Biochemist: The target is coactosin-like protein isoform X1 from Bolinopsis microptera, possibly just one domain: MPKGVIVDEEAVMAGYADVRDDESETKFLMLTYQDENTKIGVSKSGADYSEVLTDLGGEEGESLRAYVYLRVVTGDEMSKRHKFVLLTWCGPSVPALKKAKMSLEKTLVKNLMRSFAVEIQASELEEMALDNIMDLVRKSGGANYGPGK

The starting binder is an antibody Fv: VH: DVQLQESGPSLVKPSQTLSLTCSVTGDSNTNTRWSWIRKFPGNRLEYMGYVLGNGNTGYNPSLKSRISITRDTSKNQYYLDLNSVTTEDTATYYCANRQLAYWGQGTLVTVSA VL: DIVLTQSPATLSVTPGNSVSLSCRASQSVSNLLHWYQQKSHESPRLLIKAASTLVSGIPSRFSGSGSGTDFTLSINSVETEDFGMYFCQQYLSITRTFGGGTKLEIK

Here is the predicted structure of the unmutated complex.
């Protein structure tokens, strides 16, 4: 009955490459479900991660499903390292069916955005706070996480 | 055109449960966040927690095991229960919705022996 | 918990003059900050959402600025109806902490 969701692969891959580019100012790429949930596409990208938090903290963010690819910098006194995080946002008002579909459909996104150190699943803004993300990146030891097998 | 009204006892004894009702009128049958906030003597405001249209709740950790926020959508009513009250729970209690854009009038609850 | 510190505690102003009210967060809240006004015997009224977005129906003499930890509410040409309490509130965390308030009063 339901058709599978289609990922806008060209736009997603372009945005992904942009975030990974060390010479780019772009720090995040945000994907959302579009076209009556038949498409996963780019919603926005930019240098200021606070734009993501603003969207998720608004009334619409409570029912939103999103994938965010984020560049962060882990600093120690002698070196700085760039790490990438995949964040999966499922708003607290999202119906159970859509939540279950997202759990299955995220593999389509991960097959395109394969290189990240940490994957974080969140349904509360605090989990998306940069400080929390940085703590999780540091605990992971910086290991890259890709799709399983 | 949304109106919220708090109701319940104005005096509660220590160790009892404070129970308040938020009654909503107008065109507010949309799925939204319903919150409880209180204002202590001396003008300090404290966010207590919320219930969503789907029944999910979130509570201020400072109130943790003492608080319950529930709803009856058939009556357009939202409820606050605060257990084991002390005199420090004396405050004006407000309900609010739509990211705290609409507030009720507030109801003063005094906790006194 | 995220603590919001508002200053000054009291601000006396002659109508027609402009003022700025400060709110400082103990840790970054990004732009997830609201400003409220509460007049005597009234419920709080939302003035500014998301640090800088003026709420519909609020006079344009109010404006908000800042992000991260430092936020300002500005009132250009204060009117007599503006006197009362002003609170900031963060909504990043579930505690949704309010500041202690600034009382704006006639000089």
């Amino acid at each position: 009955m339901p058709k599978g969701v289609i990922v806008d692969e060209e736009a997603v891959m372009a945005g992904y490459a942009d975030v990974r580019d060390d010479e780019s100012e772009t720090k995040f790429l945000m994907l959302t479900y579009q076209d009556e949930n038949t498409k996963i596409g780019v919603s926005k990208s930019g240098a200021d991660y606070s734009e993501v938090l603003t969207d998720l903290g608004g009334e619409e963010g409570e029912s939103l499903r999103a994938y965010v690819y984020l560049r962060v910098v882990t600093g120690d006194e002698m070196s700085k390292r760039h790490k990438f995080v995949l964040l999966t946002w499922c708003g607290p008002s999202v119906p159970a069916l859509k939540k279950a579909k997202m759990s299955l459909e995220k593999t389509l996104v991960k097959n395109l955005m394969r290189s990240f150190a940490v994957e974080i699943q969140a349904s509360e803004l605090e989990e998306m706070a940069l400080d929390n993300i940085m703590d999780l990146v540091r605990k992971s030891g910086g290991a890259n996480y890709g799709p399983g097998k | 055109d949304v109106q919220l009204q708090e109701s319940g006892p104005s005096l509660v004894k220590p160790s009892q449960t404070l129970s308040l009702t938020c009654s909503v009128t107008g065109d507010s049958n949309t799925n939204t966040r319903w919150s409880w906030i209180r204002k202590f003597p001396g003008n300090r405001l404290e966010y207590m927690g919320y219930v969503l249209g789907n029944g999910n709740t979130g509570y201020n950790p400072s109130l943790k095991s003492r608080i319950s926020i529930t709803r009856d959508t058939s009556k357009n009513q939202y409820y606050l229960d605060l257990n084991s009250v002390t005199t420090e729970d004396t405050a004006t209690y407000y309900c609010a919705n739509r990211q705290l854009a609409y507030w009720g009038q507030g109801t003063l609850v005094t906790v006194s022996a | 918990d995220i603590v919001l510190t508002q200053s000054p505690a009291t601000l006396s102003v002659t109508p027609g003059n402009s003022v700025s009210l400060s709110c400082r967060a103990s840790q970054s809240v990004s732009n997830l900050l609201h400003w409220y006004q509460q007049k005597s015997h009234e419920s709080p009224r939302l003035l500014i959402k998301a640090a800088s977005t003026l709420v519909s129906g609020i006079p344009s003499r109010f404006s908000g600025s800042g992000s991260g930890t430092d936020f300002t509410l500005s009132i250009n040409s204060v009117e007599t109806e503006d006197f009362g309490m002003y609170f900031c509130q963060q909504y990043l965390s579930i505690t949704r902490t309010f500041g202690g308030g600034t009382k704006l009063e006639i000089k």

Where does it sit?

Structural biologist: The light chain (LC) lies against the target's Leu53, Thr54, Gly57, Leu125, Glu126 and Ala129. The heavy chain (HC) meets Glu59, Glu62 and the Pro92 loop. Numbering is sequential along each chain, and residues without HC or LC belong to the target. All structures and binding effects here are computed from modelled interfaces, not measured.

Biochemist: The first step puts arginine in place of LC Ser30, valine in place of LC Leu32 and threonine in place of LC Ser93. The old residues graze Ser50 and Leu53, pack against Leu53 and rest on Glu126, respectively. Could this boost binding?

Structural biologist: No, it is predicted to reduce binding sharply, and no reliable pose emerges. Valine may be too short to cover Leu53, but the mutations cannot be judged separately. We keep the starting design as the parent sequence.

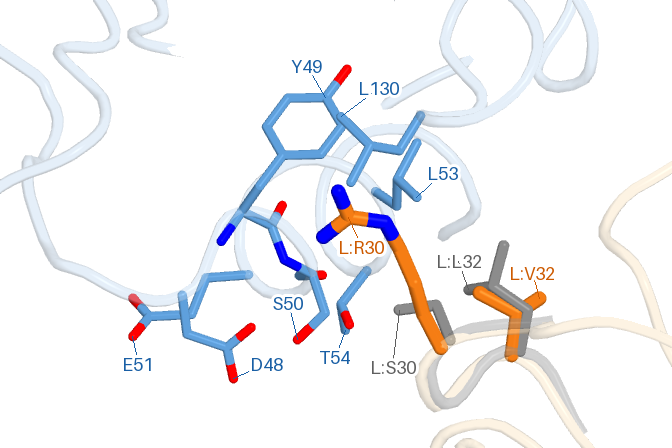
Valine at LC 32 and arginine at LC 30, overlaid on the earlier pose near Ser50, Leu53 and Thr54, with old side chains gray, new ones orange and target residues blue. Only one of the repeated predictions is pictured each time, with dashes for its possible hydrogen bonds; only those that persist from model to model count as bonds in the text.

Biochemist: Take tyrosine in place of LC Ser30, histidine in place of LC Asn31, which hydrogen-bonds to Thr54, and proline in place of LC Thr95, which has no steady contact. How would you describe the impact?

Structural biologist: Positive, most likely, and this becomes the parent sequence. LC Tyr30 packs against Leu53, Ala129 and Leu130 and hydrogen-bonds to the Leu130 backbone. LC His31 bonds to Ser50, while LC Pro95 stays off the target. A ring with a polar tip plausibly suits that hydrophobic patch, though this step cannot apportion credit.

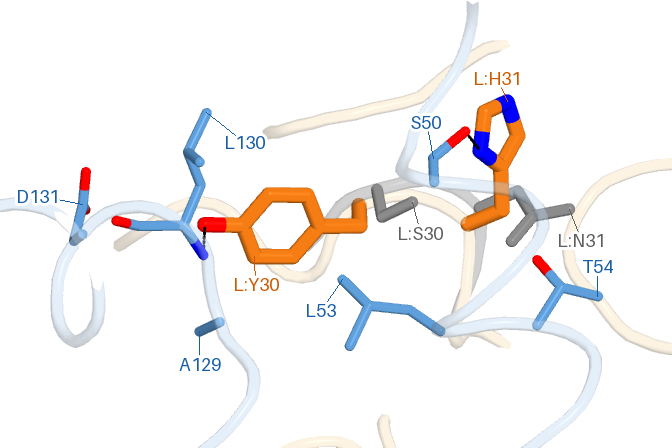
Tyrosine at LC 30 and histidine at LC 31 beside Ser50, Leu53, Ala129 and Leu130.

Biochemist: LC Ala50 brushes Thr54, and LC Leu92 packs against Leu125 and Glu126. With glutamine in place of the first and tryptophan in place of the second, do we lose affinity?

Structural biologist: Yes, predicted affinity falls steeply, with no dependable pose. Tryptophan may be too bulky beside Leu125, although glutamine could contribute.

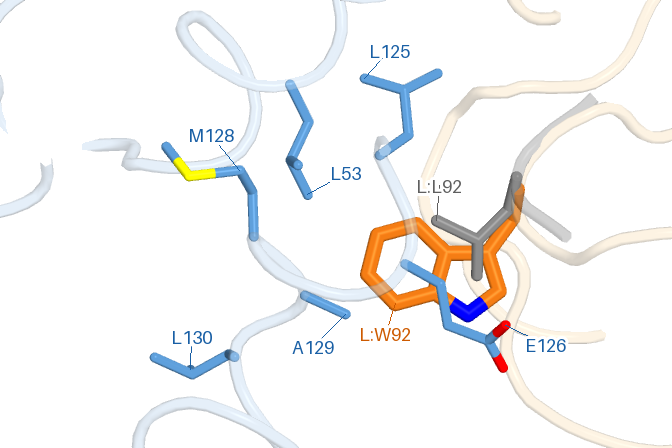
Tryptophan at LC 92, overlaid on the earlier pose near Leu125, Glu126 and Ala129.

Biochemist: Would you expect serine in place of LC His31, the partner of Ser50, to destabilise the complex?

Structural biologist: No, predicted stability stays about the same. Serine only skims Thr54. HC Gln99 gains a hydrogen bond to Glu62, and HC Asn54 loses one to the target's Ser93 backbone. The histidine seems dispensable, though it stays in the parent sequence.

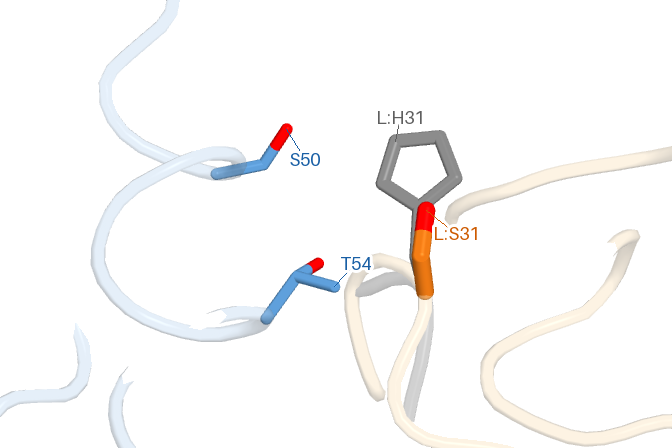
Serine at LC 31 near Ser50 and Thr54.

Biochemist: LC Tyr91 lies against Gly57, and LC Ser93 hydrogen-bonds to Glu126. Could valine in place of LC Tyr91, lysine in place of LC Leu92 and glycine in place of LC Ser93 strengthen binding?

Structural biologist: No, binding is predicted to be far weaker, and the pose is uncertain. Removing a ring, putting charge beside Leu125 and loosening the loop could each be responsible.

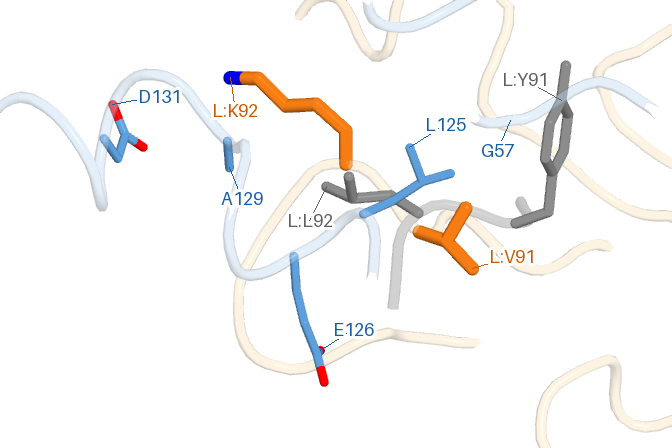
Lysine at LC 92 and valine at LC 91 near Gly57, Leu125 and Glu126.

Biochemist: What is the impact of tyrosine in place of HC Arg98, which packs against Glu59?

Structural biologist: Negligible, most likely, so arginine stays. Tyrosine hydrogen-bonds to the Gly57 and Gly58 backbones and packs against Gly58, Glu59 and Glu62, while HC Gln99 loses its packing on Gly58. The new contacts may merely compensate for that and for the lost positive charge.

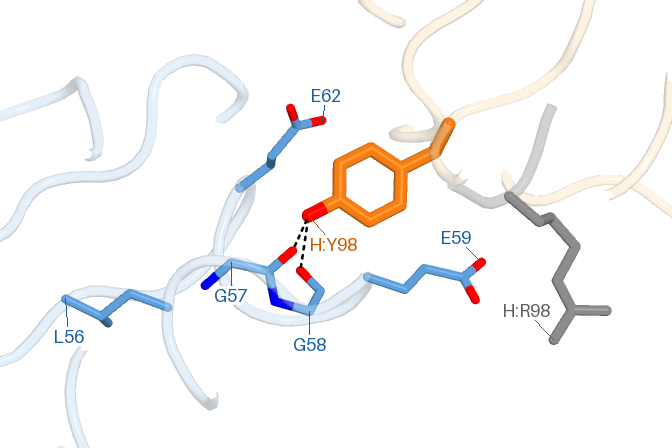
Tyrosine at HC 98 beside Gly57, Gly58, Glu59 and Glu62.

Biochemist: HC Trp34 makes no steady contact with the target. If we put asparagine in its place, do we lose affinity?

Structural biologist: No, we are predicted to gain it, and the mutation joins the parent sequence. Asparagine makes no steady contact either, but HC Gln99 trades packing on Gly58 for a hydrogen bond to Glu62. That exchange hardly explains the gain, which may come indirectly through loop positioning.

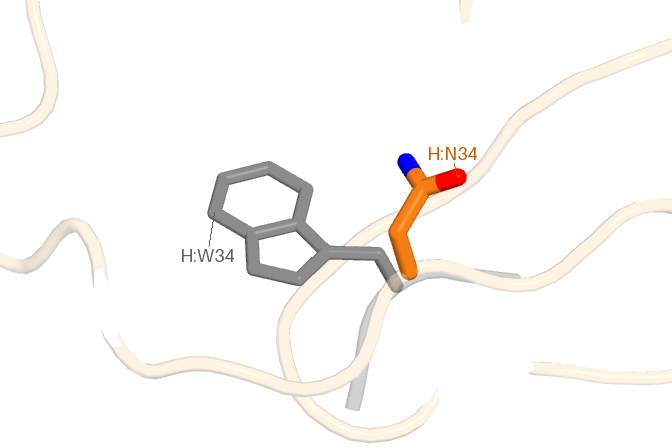
Asparagine at HC 34, with no target residue close enough to draw.

Biochemist: LC Leu92 packs against Leu125 and Glu126 and now shares a backbone hydrogen bond with Glu126. Would serine in its place destabilise the complex?

Structural biologist: Yes, the complex is expected to be much less stable, and no trustworthy pose remains. Serine could still offer the backbone bond, so the hydrophobic side chain appears to be what matters.

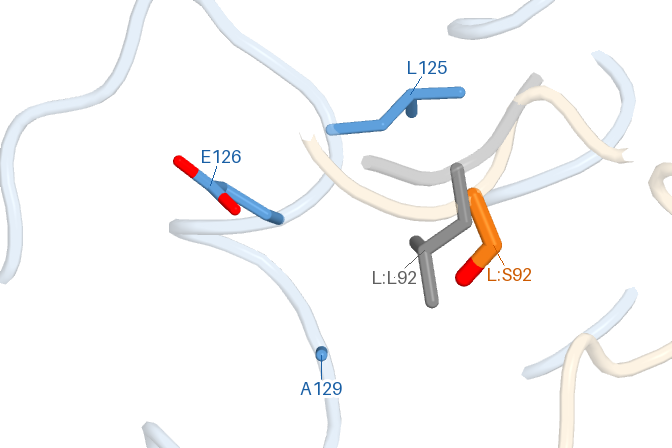
Serine at LC 92 near Leu125, Glu126 and Ala129.

Biochemist: Consider tryptophan in place of HC Tyr50, asparagine in place of LC Tyr30 and isoleucine in place of LC Ser93. HC Tyr50 grazes Glu124, LC Ser93 bonds to Glu126, and LC Tyr30 covers its patch while bonding to the Leu130 and Asp131 backbones. Could this boost binding?

Structural biologist: No, it is expected to reduce binding greatly, and the pose is left unresolved. Asparagine offers little hydrophobic surface and isoleucine has no hydroxyl for Glu126, so several causes are plausible.

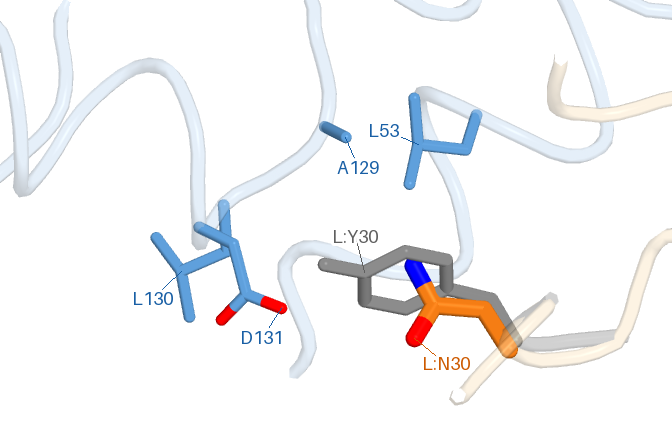
Asparagine at LC 30, overlaid on the earlier pose near Leu53, Ala129, Leu130 and Asp131.

Biochemist: How would you describe lysine in place of HC Arg33, which forms a salt bridge with Glu62, together with serine in place of LC Tyr30?

Structural biologist: Strongly negative, most likely. The antibody adopts a different pose, with lysine bridging to Glu124 and Glu126 and serine packing against and bonding to Thr54. These contacts apparently cannot replace the old ones, though either mutation might drive the move.

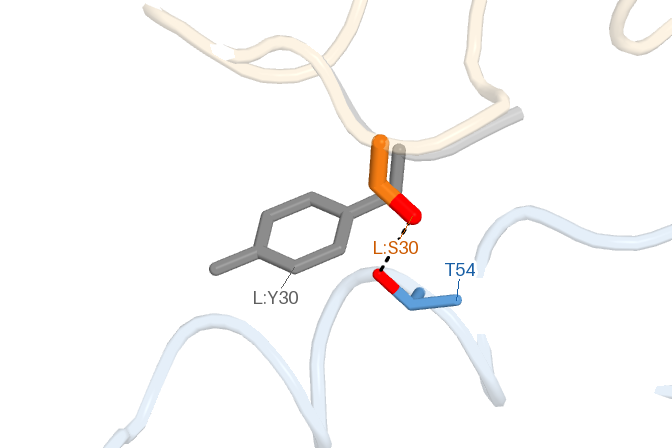
Serine at LC 30 near Thr54, with the old binder overlaid on the new pose.

Biochemist: Suppose we put tyrosine in place of HC Arg98 by Glu59, arginine in place of LC Tyr30 on Leu53, and lysine in place of LC Tyr91 on Gly57. Do we lose affinity?

Structural biologist: Yes, expected affinity falls a long way, without a convincing pose. The HC mutation is neutral alone in an earlier parent sequence, so suspicion falls on swapping the LC rings for charged side chains.

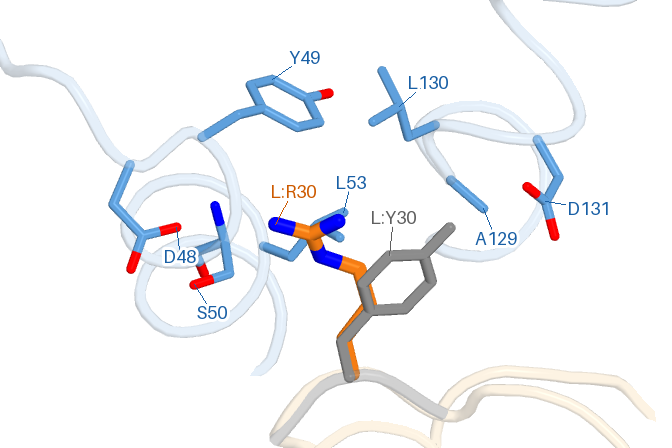
Arginine at LC 30, overlaid on the earlier pose near Leu53, Leu130 and Asp131.

Biochemist: Would glycine in place of LC Tyr30, methionine in place of LC Leu92 and histidine in place of LC Ile94, which lightly touches Glu124 and Glu126, destabilise the complex?

Structural biologist: Yes, the modelled complex is severely destabilised. The pose shifts, glycine and histidine make no steady contact, and methionine lands on Leu53. HC Gln99 also loses a bond to the Gly57 backbone. Losing the ring may let the antibody slide, but no mutation is isolated here.

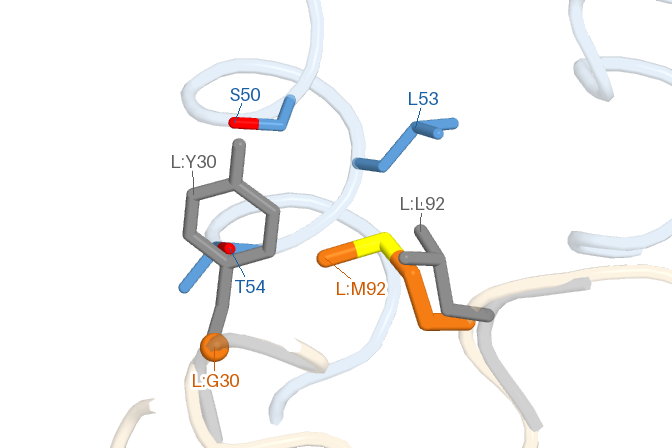
Methionine at LC 92 and glycine at LC 30 near Ser50, Leu53 and Thr54, with the old binder overlaid on the new pose.

Biochemist: Could tryptophan in place of LC Leu32, which packs against Leu53, boost binding?

Structural biologist: No, it is predicted to weaken binding a great deal. Tryptophan reaches Leu53, Thr54, Gly57 and Leu125, and HC Tyr50 gains a bond to Glu124, but LC Tyr30 loses its hold on Leu53. The larger ring may crowd out its neighbour, so more contact need not mean a better fit.

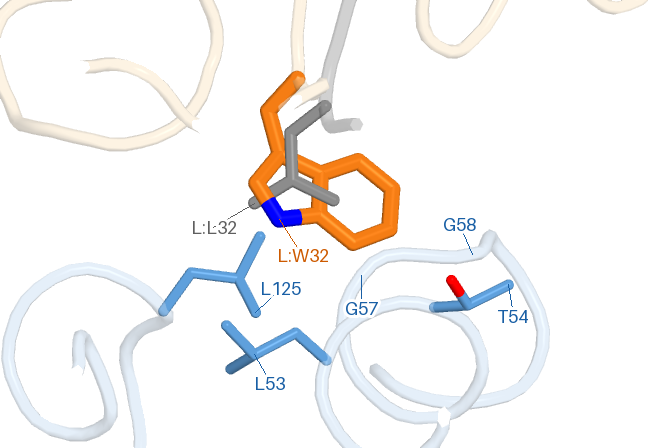
Tryptophan at LC 32 among Leu53, Thr54, Gly57 and Leu125.

Biochemist: What is the impact of lysine in place of HC Tyr50 near Glu124, leucine in place of LC Tyr30 on its patch, and phenylalanine in place of LC Tyr91 on Gly57?

Structural biologist: Very negative, most likely, and the antibody cannot be placed with confidence. Leucine is hydrophobic but lacks the hydroxyl to reach the target's backbone. That may matter, as may either accompanying mutation.

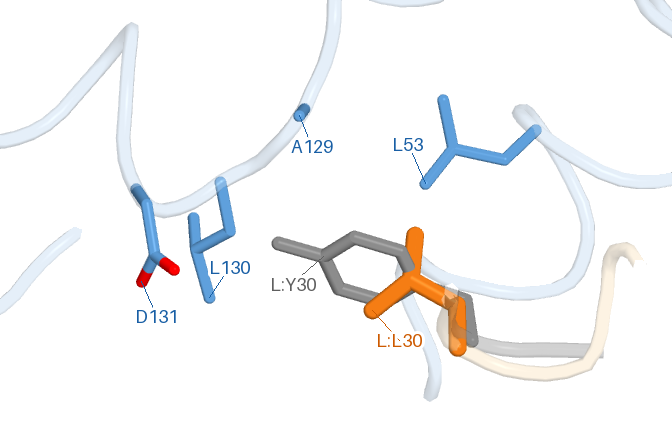
Leucine at LC 30, overlaid on the earlier pose near Leu53, Ala129 and Leu130.

Biochemist: With only serine in place of LC Tyr30, the ring against Leu53, Ala129 and Leu130, do we lose affinity?

Structural biologist: Yes, predicted affinity drops sharply. Serine just brushes Ser50 and Leu53, and the packing and the bonds to the Leu130 and Asp131 backbones disappear. This isolates the tyrosine and suggests that its loss contributes to the other declines involving this position.

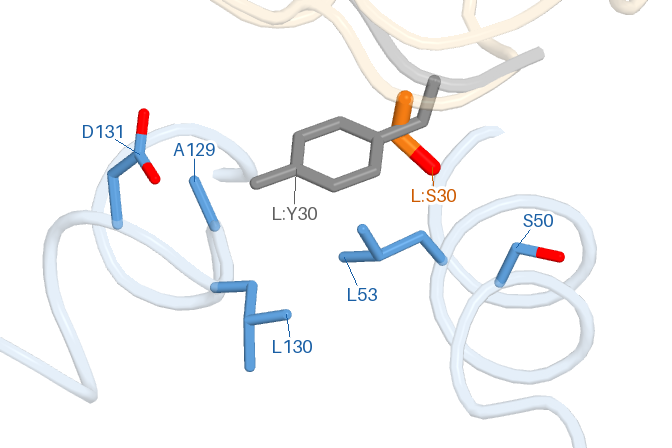
Serine at LC 30 near Ser50, Leu53 and Leu130.

Biochemist: Take glutamine in place of HC Asn29, serine in place of HC Tyr50 and aspartate in place of LC Ala50. The old residues only graze Glu59, Glu124 and Thr54, respectively. Would you expect destabilisation?

Structural biologist: No, computed stability stays level, and the parent sequence stands. Neither new HC residue makes steady contact, while aspartate packs against Thr54. LC Leu32 and LC Tyr91 reach Leu125, and LC Arg96 forms a salt bridge with Glu62. These peripheral positions seem tolerant, unless gains and losses cancel.

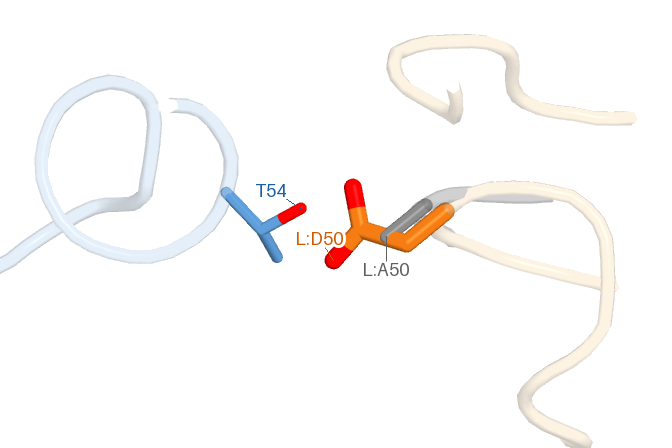
Aspartate at LC 50 beside Thr54.

Biochemist: HC Leu52 packs against the target's Pro92 and Ser93. Could tyrosine in its place, with methionine in place of LC Leu92 on Leu125 and Glu126, boost binding?

Structural biologist: Yes, it is predicted to, and both mutations are kept. HC Tyr52 retains the loop contacts and also packs against and hydrogen-bonds to Glu62. LC Met92 covers Leu125 and Ala129 and keeps the backbone bond to Glu126. HC Gln99 gains packing on Gly58 and Glu62, and LC Leu32 on Leu125, while LC Tyr30 loses packing on Ala129 and Leu130. Tyrosine may help by linking the loop to Glu62, and methionine by being flexible yet hydrophobic, but their shares are unknown.

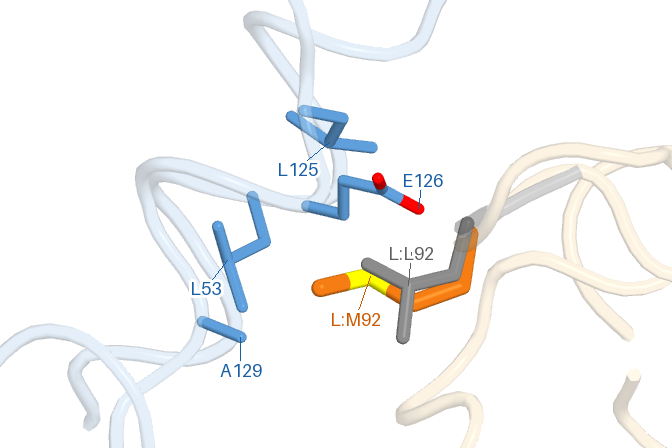
Methionine at LC 92 among Leu53, Leu125, Glu126 and Ala129.

Biochemist: Which design is best overall?

Structural biologist: That one, predicted to bind far better than the start, with a confidently modelled interface. It carries HC Asn34 and HC Tyr52, plus LC Tyr30, LC His31, LC Met92 and LC Pro95: VH: DVQLQESGPSLVKPSQTLSLTCSVTGDSNTNTRNSWIRKFPGNRLEYMGYVYGNGNTGYNPSLKSRISITRDTSKNQYYLDLNSVTTEDTATYYCANRQLAYWGQGTLVTVSA VL: DIVLTQSPATLSVTPGNSVSLSCRASQSVYHLLHWYQQKSHESPRLLIKAASTLVSGIPSRFSGSGSGTDFTLSINSVETEDFGMYFCQQYMSIPRTFGGGTKLEIK

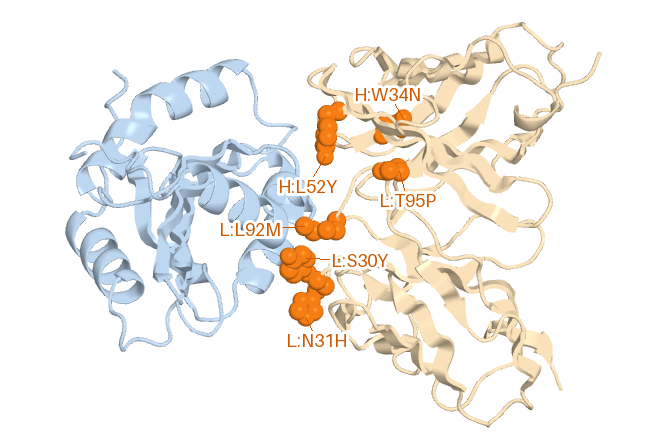
The final complex, with the target pale blue, the binder pale orange and side chains that differ from the start as orange spheres.

Biochemist: What does this target want from a binder?

Structural biologist: The predictions favor well-fitted hydrophobic cover for Leu53, Leu125 and Ala129. That means tyrosine at LC 30, whose hydroxyl reaches the Leu130 backbone, leucine at LC 32, and leucine or methionine at LC 92. LC Tyr91 lies against Gly57, though it is never changed alone.

The acidic residues take charged or polar partners in the best model: HC Arg33, HC Tyr52 and HC Gln99 for Glu62, HC Arg98 for Glu59, and HC Tyr50 and LC Arg96 for Glu124. HC Asn54 and HC Asn56 bond to the backbone of the Pro92 loop. LC 31 and HC 98 appear more forgiving, and asparagine at HC 34 is favored without direct contact.

The clearest things to avoid are serine at LC 30 or LC 92 and tryptophan at LC 32. Charged residues at LC 30, LC 91 or LC 92 also fare poorly in the predictions, although they appear only alongside other mutations.